Q: The target is a RidA family protein from Pseudonocardiaceae: MAIVSAHSFGFEAEKTYGYSQSYRVGDTVHVSGQLAWDADGNFVEGTFADQVERTFANIDRVLAHYGAGREQIVQDFTVVVDLPTWFGEFSALHVAYYGDHRPASTICGVVALAFPGQLVEINAVLALGA

The starting binder is a nanobody: QVQLQESGGGLVQAGGSLRLSCAASGRTSRINVMAWFRQTPGKEREFVAAILWKNGQALYADSVKGRLTISRGNAKNTVSLQMNVLKPDDTAVYYCAAYISEGGLTTKYWGQGTQVTVSS

Here is the predicted structure of the unmutated complex.
């Protein structure tokens, strides 16, 4: 029988909006969209680069919970407000984050995200036994 | 453990050109991105251009596309920024950055910056 477990950071928003930070099914982990929040779940305003780097740091926090590395991210999905403006910078930061690892990736432009001033959000899928 | 040294800044009239260079030294074997940023007083640093080290692909901010060109320099671990048709709004301190991936961590290094001043 497959392992099934939910993971929480303990944020008030998780209860308010009814979600987990990640959800494990067997050796697959579905990581909820991460964004530029601090350890307490407060959105941190900043430049596009600041938000992307903090978003990736929050993905690393989920990886640490599972004892996983970035090479176990098999898929990511990125949404960006005003993608034409930020595509070049995001692409550079994405390569910087993964190094030689190349996950299956999607990037889309969106009209708005949940917090005023939020520019980016990234979800991911991990493969733990692979 | 990585040092970045920019050069090539200076004063130029609007419509003119400059070529910036940045050399990386130290533990450079894991560089995966090199980039240029710029900053005017009282504002945050803004992205200008990057080059992906493995495949040489260049990426640009929309505001500079078509006027600035990033490329690898002739010397090892060097990048250049060719800046054409310069405008007073391009006046800034230009910083080189390198992203190094090692042991599952990404570290960003900055140079000290080189001043570019475009007069009208």
């Amino acid at each position: 029988m497959a392992i099934v477990s939910a993971h929480s950071f303990g944020f008030e928003a998780e209860k308010t909006y009814g979600y987990s930070q990640s959800y494990r099914v067997g050796d697959t982990v579905h990581v909820s969209g991460q964004l530029a929040w601090d350890a307490d779940g407060n959105f941190v305003e900043g430049t596009f680069a600041d938000q992307v780097e903090r978003t990736f740091a929050n993905i690393d926090r989920v990886l640490a919970h599972y004892g996983a590395g970035r090479e176990q991210i098999v898929q990511d999905f990125t949404v960006v407000v005003d993608l034409p403006t930020w595509f070049g910078e995001f692409s550079a930061l994405h390569v910087a984050y993964y190094g030689d690892h190349r996950p299956a990736s999607t990037i889309c432009g969106v009209v708005a995200l949940a917090f005023p001033g939020q520019l980016v959000e990234i979800n991911a899928v991990l493969a733990l036994g692979a | 453990q990585v040092q970045l040294q920019e050069s090539g800044g200076g004063l130029v009239q609007a419509g003119g050109s400059l070529r910036l260079s940045c050399a990386a030294s130290g533990r450079t074997s894991r560089i995966n991105v090199m980039a240029w940023f710029r900053q005017t007083p009282g504002k945050e640093r803004e992205f200008v251009a990057a080059i992906l080290w493995k495949n040489g692909q260049a990426l640009y901010a929309d505001s500079v596309k078509g006027r600035l060109t990033i490329s690898r320099g002739n010397a090892k671990n060097t990048v250049s920024l060719q800046m054409n048709v310069l405008k007073p709004d391009d006046t800034a301190v230009y910083y080189c950055a390198a992203y190094i991936s090692e042991g599952g961590l990404t570290t960003k290094y900055w140079g000290q910056g080189t001043q570019v001043t475009v007069s009208s």

Where do they meet?

A: The nanobody covers a mostly helical patch around target Gly88 to Ala96, flanked by the target's charged Glu53, Arg70 and Asp100. Numbering is sequential along each chain, without an antibody scheme. All structures and binding outcomes here are computed predictions, not measurements. Each round mutates the parent, the best design so far.

Q: The first round puts tryptophan in place of Leu52, glutamate in place of Leu59 and glycine in place of Ser101. In CDR2, Leu52 touches target Val95, and Leu59 target Gly88, Ser91 and Ala92. In CDR3, Ser101 hydrogen-bonds to target Ala96's backbone. How does the bound state respond?

A: It is predicted to be destabilised, so the parent stays. No reliable pose emerges, and no single mutation can be blamed.

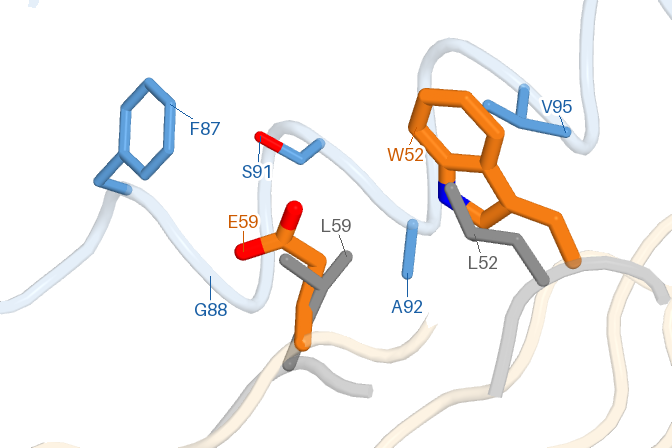
Glutamate in place of Leu59 and tryptophan in place of Leu52, near target Gly88, Ala92 and Val95, with old side chains gray, new ones orange and target residues blue. Each close-up shows one of several predicted models, with close polar atoms joined by dashes; some don't hold up in repeat predictions, and the text doesn't count them.

Q: CDR3's Leu105 grazes target Arg70. Would arginine in place of Leu105 leave binding unaffected?

A: No, predicted binding rises, and this becomes the parent. Arginine also only brushes target Arg70, so the contacts don't explain the gain.

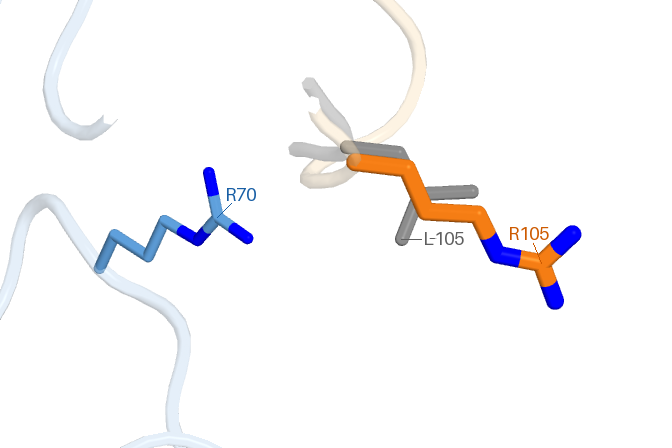
Arginine in place of Leu105, near target Arg70.

Q: Take arginine in place of Lys54, isoleucine in place of Thr106 and glutamine in place of Lys108. CDR2's Lys54 and CDR3's Lys108 form salt bridges with target Asp100 and Glu53, respectively. CDR3's Thr106 hydrogen-bonds to the target's Arg70 and Ala96 backbone. Does binding rise?

A: No, it is predicted to fall steeply, and the parent stands. The pose is uncertain. Isoleucine lacks the hydroxyl and glutamine the charge, and either loss could contribute.

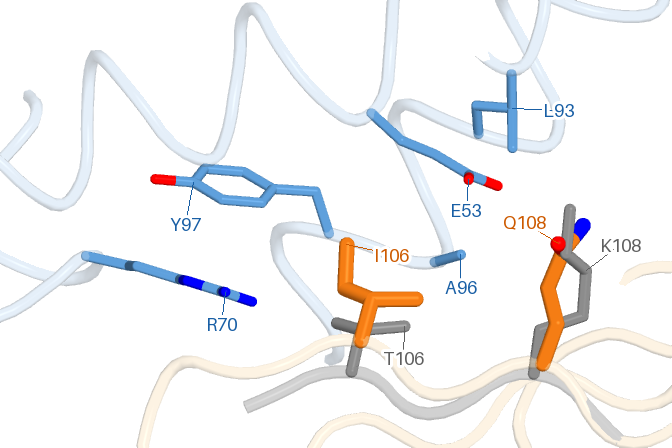
Isoleucine in place of Thr106 and glutamine in place of Lys108, laid onto the parent's pose near target Glu53, Arg70 and Ala96.

Q: CDR1's Val33 rests against target Val95 and Ala96, Leu59 lies along the same helix, and Arg105 skims target Arg70. Is it bad news to combine threonine in place of Val33, phenylalanine in place of Leu59 and lysine in place of Arg105?

A: Yes, predicted binding suffers badly, so none is kept. The binder finds no dependable placement. Polarity at 33 or bulk at 59 may disturb packing against the helix.

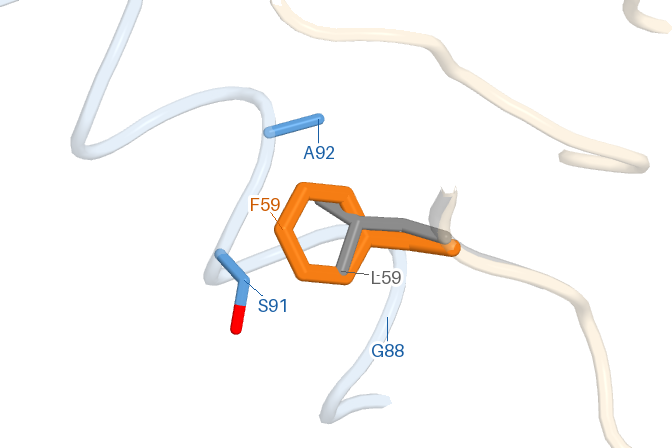
Phenylalanine in place of Leu59, laid onto the parent's pose near target Gly88, Ser91 and Ala92.

Q: How would you characterise isoleucine in place of Gln57 in CDR2, with lysine in place of Arg105 and tyrosine in place of Thr107 in CDR3? Arg105 grazes target Arg70, while the others make no lasting contact.

A: The modelled bound state is essentially unaltered, and the parent stays. Lys105 still grazes target Arg70 and the others remain unengaged, suggesting tolerant positions.

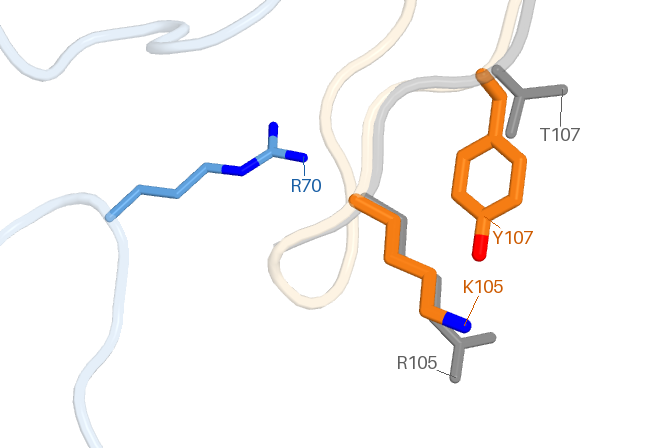
Lysine in place of Arg105 and tyrosine in place of Thr107, with target Arg70.

Q: CDR1's Asn32 hydrogen-bonds to the backbone of target Val95 and Ala96, Lys54 pairs with target Asp100, and Leu59 covers the helix. Is binding unaffected by phenylalanine in place of Asn32, threonine in place of Lys54 and isoleucine in place of Leu59?

A: No, predicted binding drops sharply, and all are discarded. No trustworthy pose remains. The new side chains cannot supply those hydrogen bonds or the salt bridge, which may explain the drop.

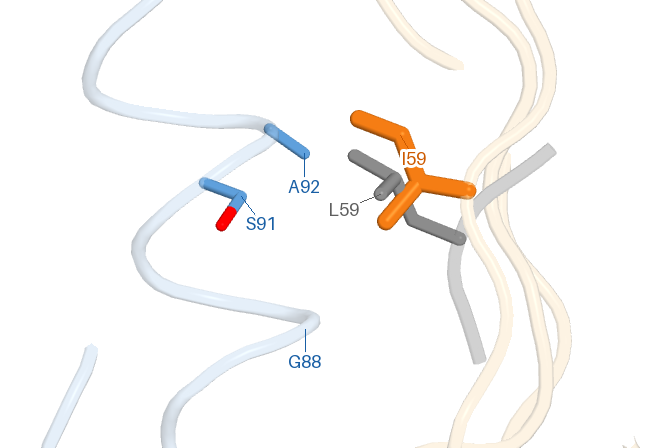
Isoleucine in place of Leu59, near target Gly88, Ser91 and Ala92.

Q: CDR3's Tyr99 lies against target Leu93 and Ala96. Does binding rise with valine in place of Tyr99?

A: No, computed binding falls a long way, so tyrosine stays. There is no convincing pose, but valine is probably too short to cover this hydrophobic patch.

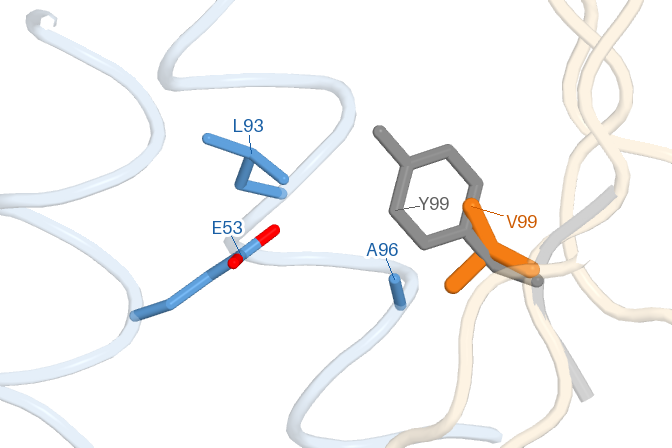
Valine in place of Tyr99, laid onto the parent's pose near target Leu93 and Ala96.

Q: Frankly, is leucine in place of Val33, which touches target Val95 and Ala96, bad news?

A: Yes, predicted binding suffers greatly, and valine is retained. One extra carbon leaves the pose unresolved, suggesting little spare room against the helix.

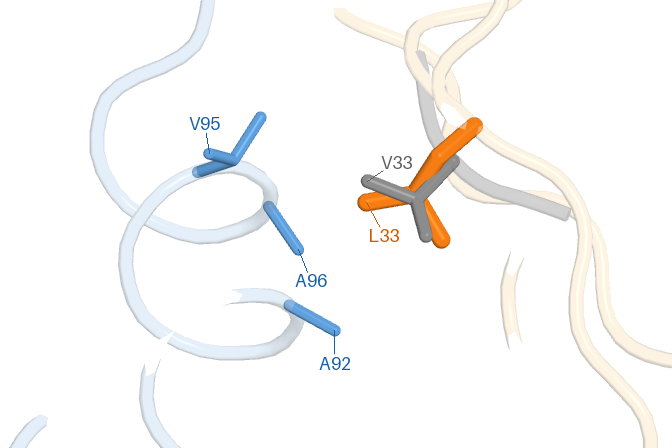
Leucine in place of Val33, near target Ala92, Val95 and Ala96.

Q: Lys108 pairs with target Glu53. What does arginine in place of Lys108 do to the bound state?

A: It is strongly destabilised in the prediction, so lysine stays. No reliable pose forms although the charge is preserved, so arginine's broader tip may fit poorly.

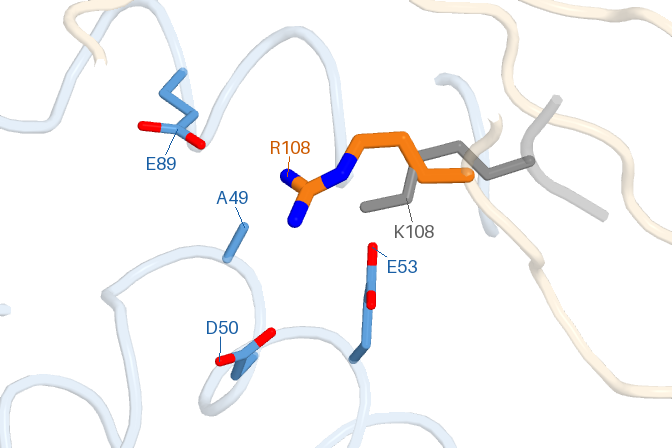
Arginine in place of Lys108, near target Asp50, Glu53 and Glu89.

Q: Ser101 hydrogen-bonds to target Ala96's backbone. Is it true that histidine in place of Ser101 leaves binding unaffected?

A: No, binding is expected to rise, making this the parent. Histidine hydrogen-bonds to the backbone of target Ala96 and Tyr97 and leans on target Tyr98 and Gly99. Its compact polar ring probably helps by combining bonding and packing where the helix ends.

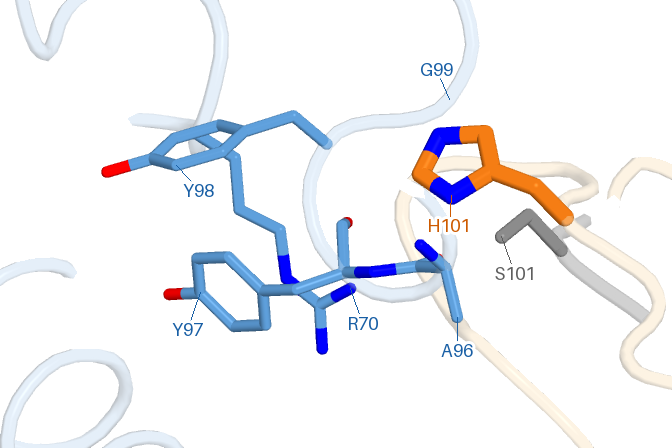
Histidine in place of Ser101, near target Ala96 to Gly99.

Q: CDR3's Glu102 has no persistent target contact. Does binding rise with aspartate in place of Glu102?

A: No, predicted binding stays flat, and the parent is unchanged. Aspartate makes no lasting contact either, so shortening this acid probably matters little.

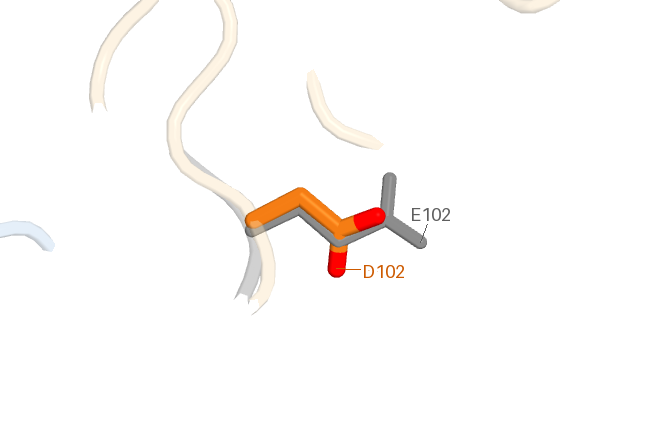
Aspartate in place of Glu102, with no target residue close enough to show.

Q: His101 holds the target's backbone at Ala96 and Tyr97. Is tyrosine in place of His101 bad news?

A: Yes, modelled binding suffers, so histidine remains. Tyrosine rests on target Arg70 and Gly99 without those hydrogen bonds, suggesting that ring packing alone is not enough.

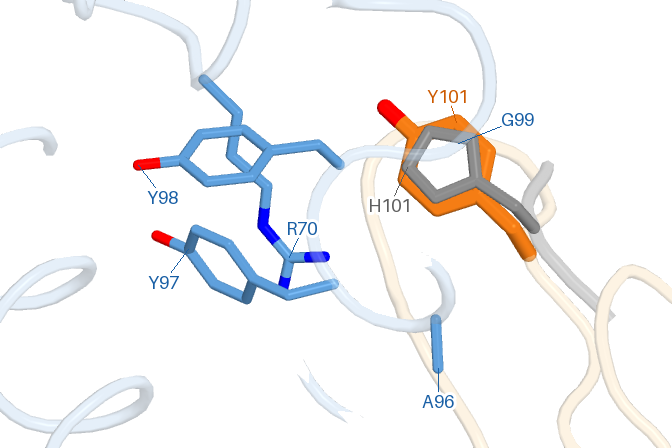
Tyrosine in place of His101, near target Arg70 and Ala96 to Gly99.

Q: Leu59 touches target Gly88, Ser91 and Ala92. How does glutamate in place of Leu59, on its own, affect the bound state?

A: It is predicted to be destabilised, and leucine stays. Glutamate still meets target Gly88 and Ser91 but loses Ala92. This uncharged stretch probably suits a hydrocarbon better than a charge that must shed water.

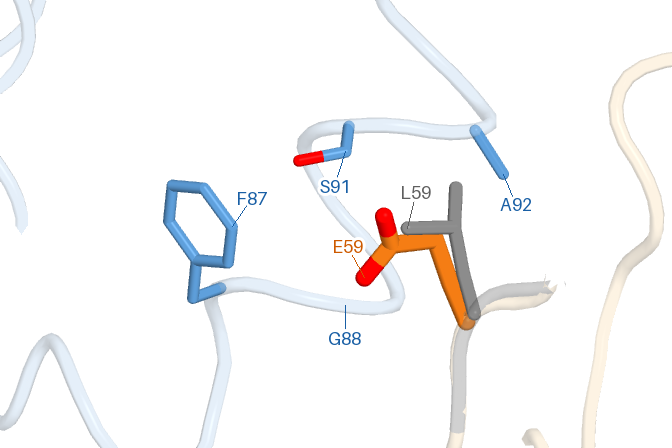
Glutamate in place of Leu59, near target Gly88, Ser91 and Ala92.

Q: Leu52 touches target Val95, CDR2's Ala58 has no stable contact, and Tyr99 covers target Leu93 and Ala96. Would isoleucine in place of Leu52, glycine in place of Ala58 and tryptophan in place of Tyr99 leave binding unaffected?

A: No, predicted binding rises, and all three enter the parent. Ile52 and Trp99 keep the same partners, while Gly58 has none. The larger ring may cover the hydrophobic patch better, but its contribution cannot be separated from the others.

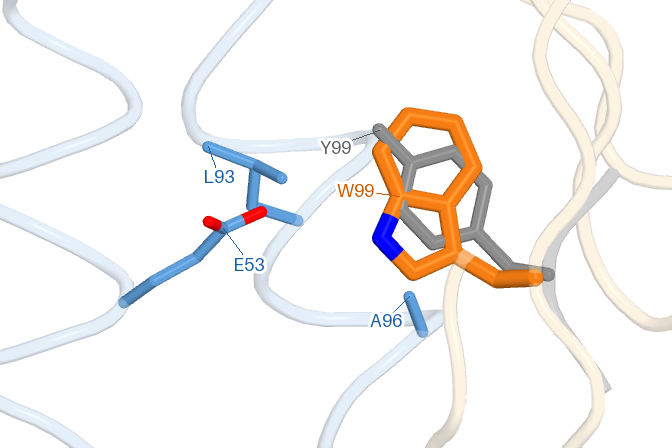
Tryptophan in place of Tyr99, near target Glu53, Leu93 and Ala96.

Q: His101 now bonds to target Tyr97's backbone and touches target Tyr98 and Gly99. Does binding rise with lysine in place of His101?

A: No, computed binding falls sharply, and the parent stands. Lysine finds no steady partner. Binder Arg30 gains a salt bridge to target Asp100, but binder Asn32 loses its hydrogen bond to target Val95, and binder Thr106 loses those to target Arg70 and Ala96. Histidine may therefore help seat the surrounding interface.

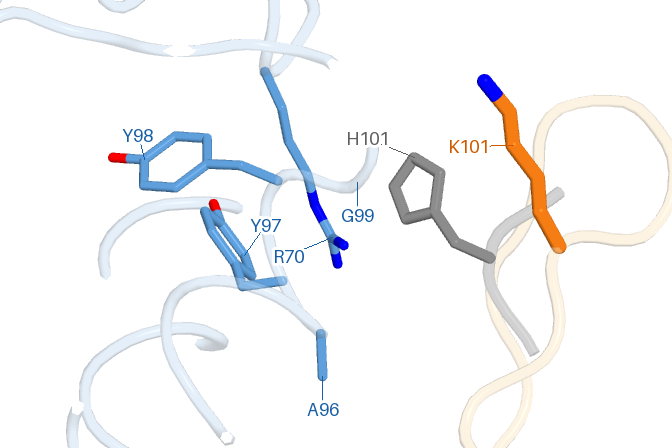
Lysine in place of His101, near target Tyr97, Tyr98 and Gly99.

Q: Thr106 hydrogen-bonds to the target's Arg70 and Ala96 backbone. Plainly, is tyrosine in place of Thr106 bad news?

A: Yes, predicted binding suffers heavily, so threonine stays. Tyrosine touches only target Gly99. Binder His101 loses target Tyr97 and Tyr98, and binder Leu59 loses target Gly88, suggesting that the bulky ring shifts the nanobody.

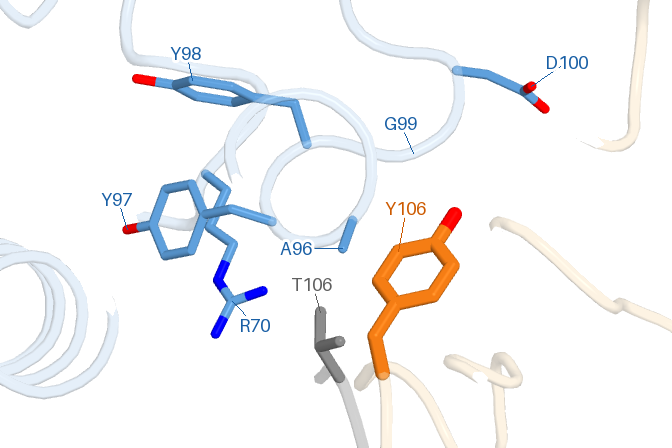
Tyrosine in place of Thr106, near target Arg70, Ala96 and Gly99.

Q: Which design comes out best?

A: The one carrying Ile52, Gly58, Trp99, His101 and Arg105: QVQLQESGGGLVQAGGSLRLSCAASGRTSRINVMAWFRQTPGKEREFVAAIIWKNGQGLYADSVKGRLTISRGNAKNTVSLQMNVLKPDDTAVYYCAAWIHEGGRTTKYWGQGTQVTVSS

It is predicted to bind far better than the start, with moderate confidence in its interface.

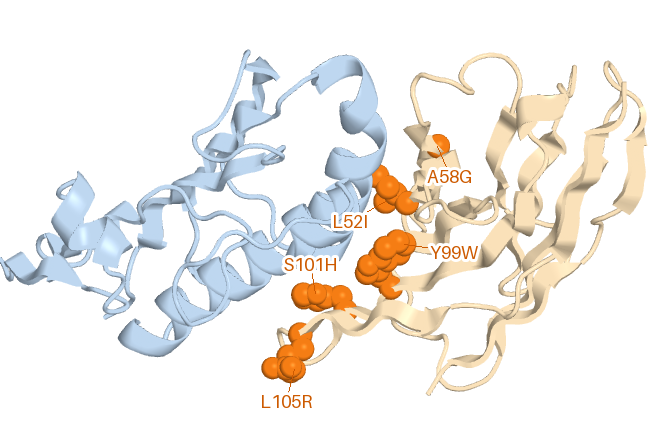
The whole final complex, with the target pale blue, the binder pale orange and side chains that differ from the start as orange spheres.

Q: What does this target want from a binder?

A: The predictions favor close hydrophobic packing along the helix: a small valine at binder position 33, aliphatic side chains at 52 and 59, and a large aromatic at 99. Where the helix ends, they favor compact hydrogen bonders, namely the binder's Asn32, His101 and Thr106. Binder Lys54 and Lys108 pair with target Asp100 and Glu53, though positions 32, 52 and 54 are never changed alone. Framework Glu44 and Phe47 add contacts that go untested.

The predictions argue against extra bulk at binder positions 33 and 106, an acid at 59, a small residue at 99, tyrosine or lysine at 101, and even arginine at 108.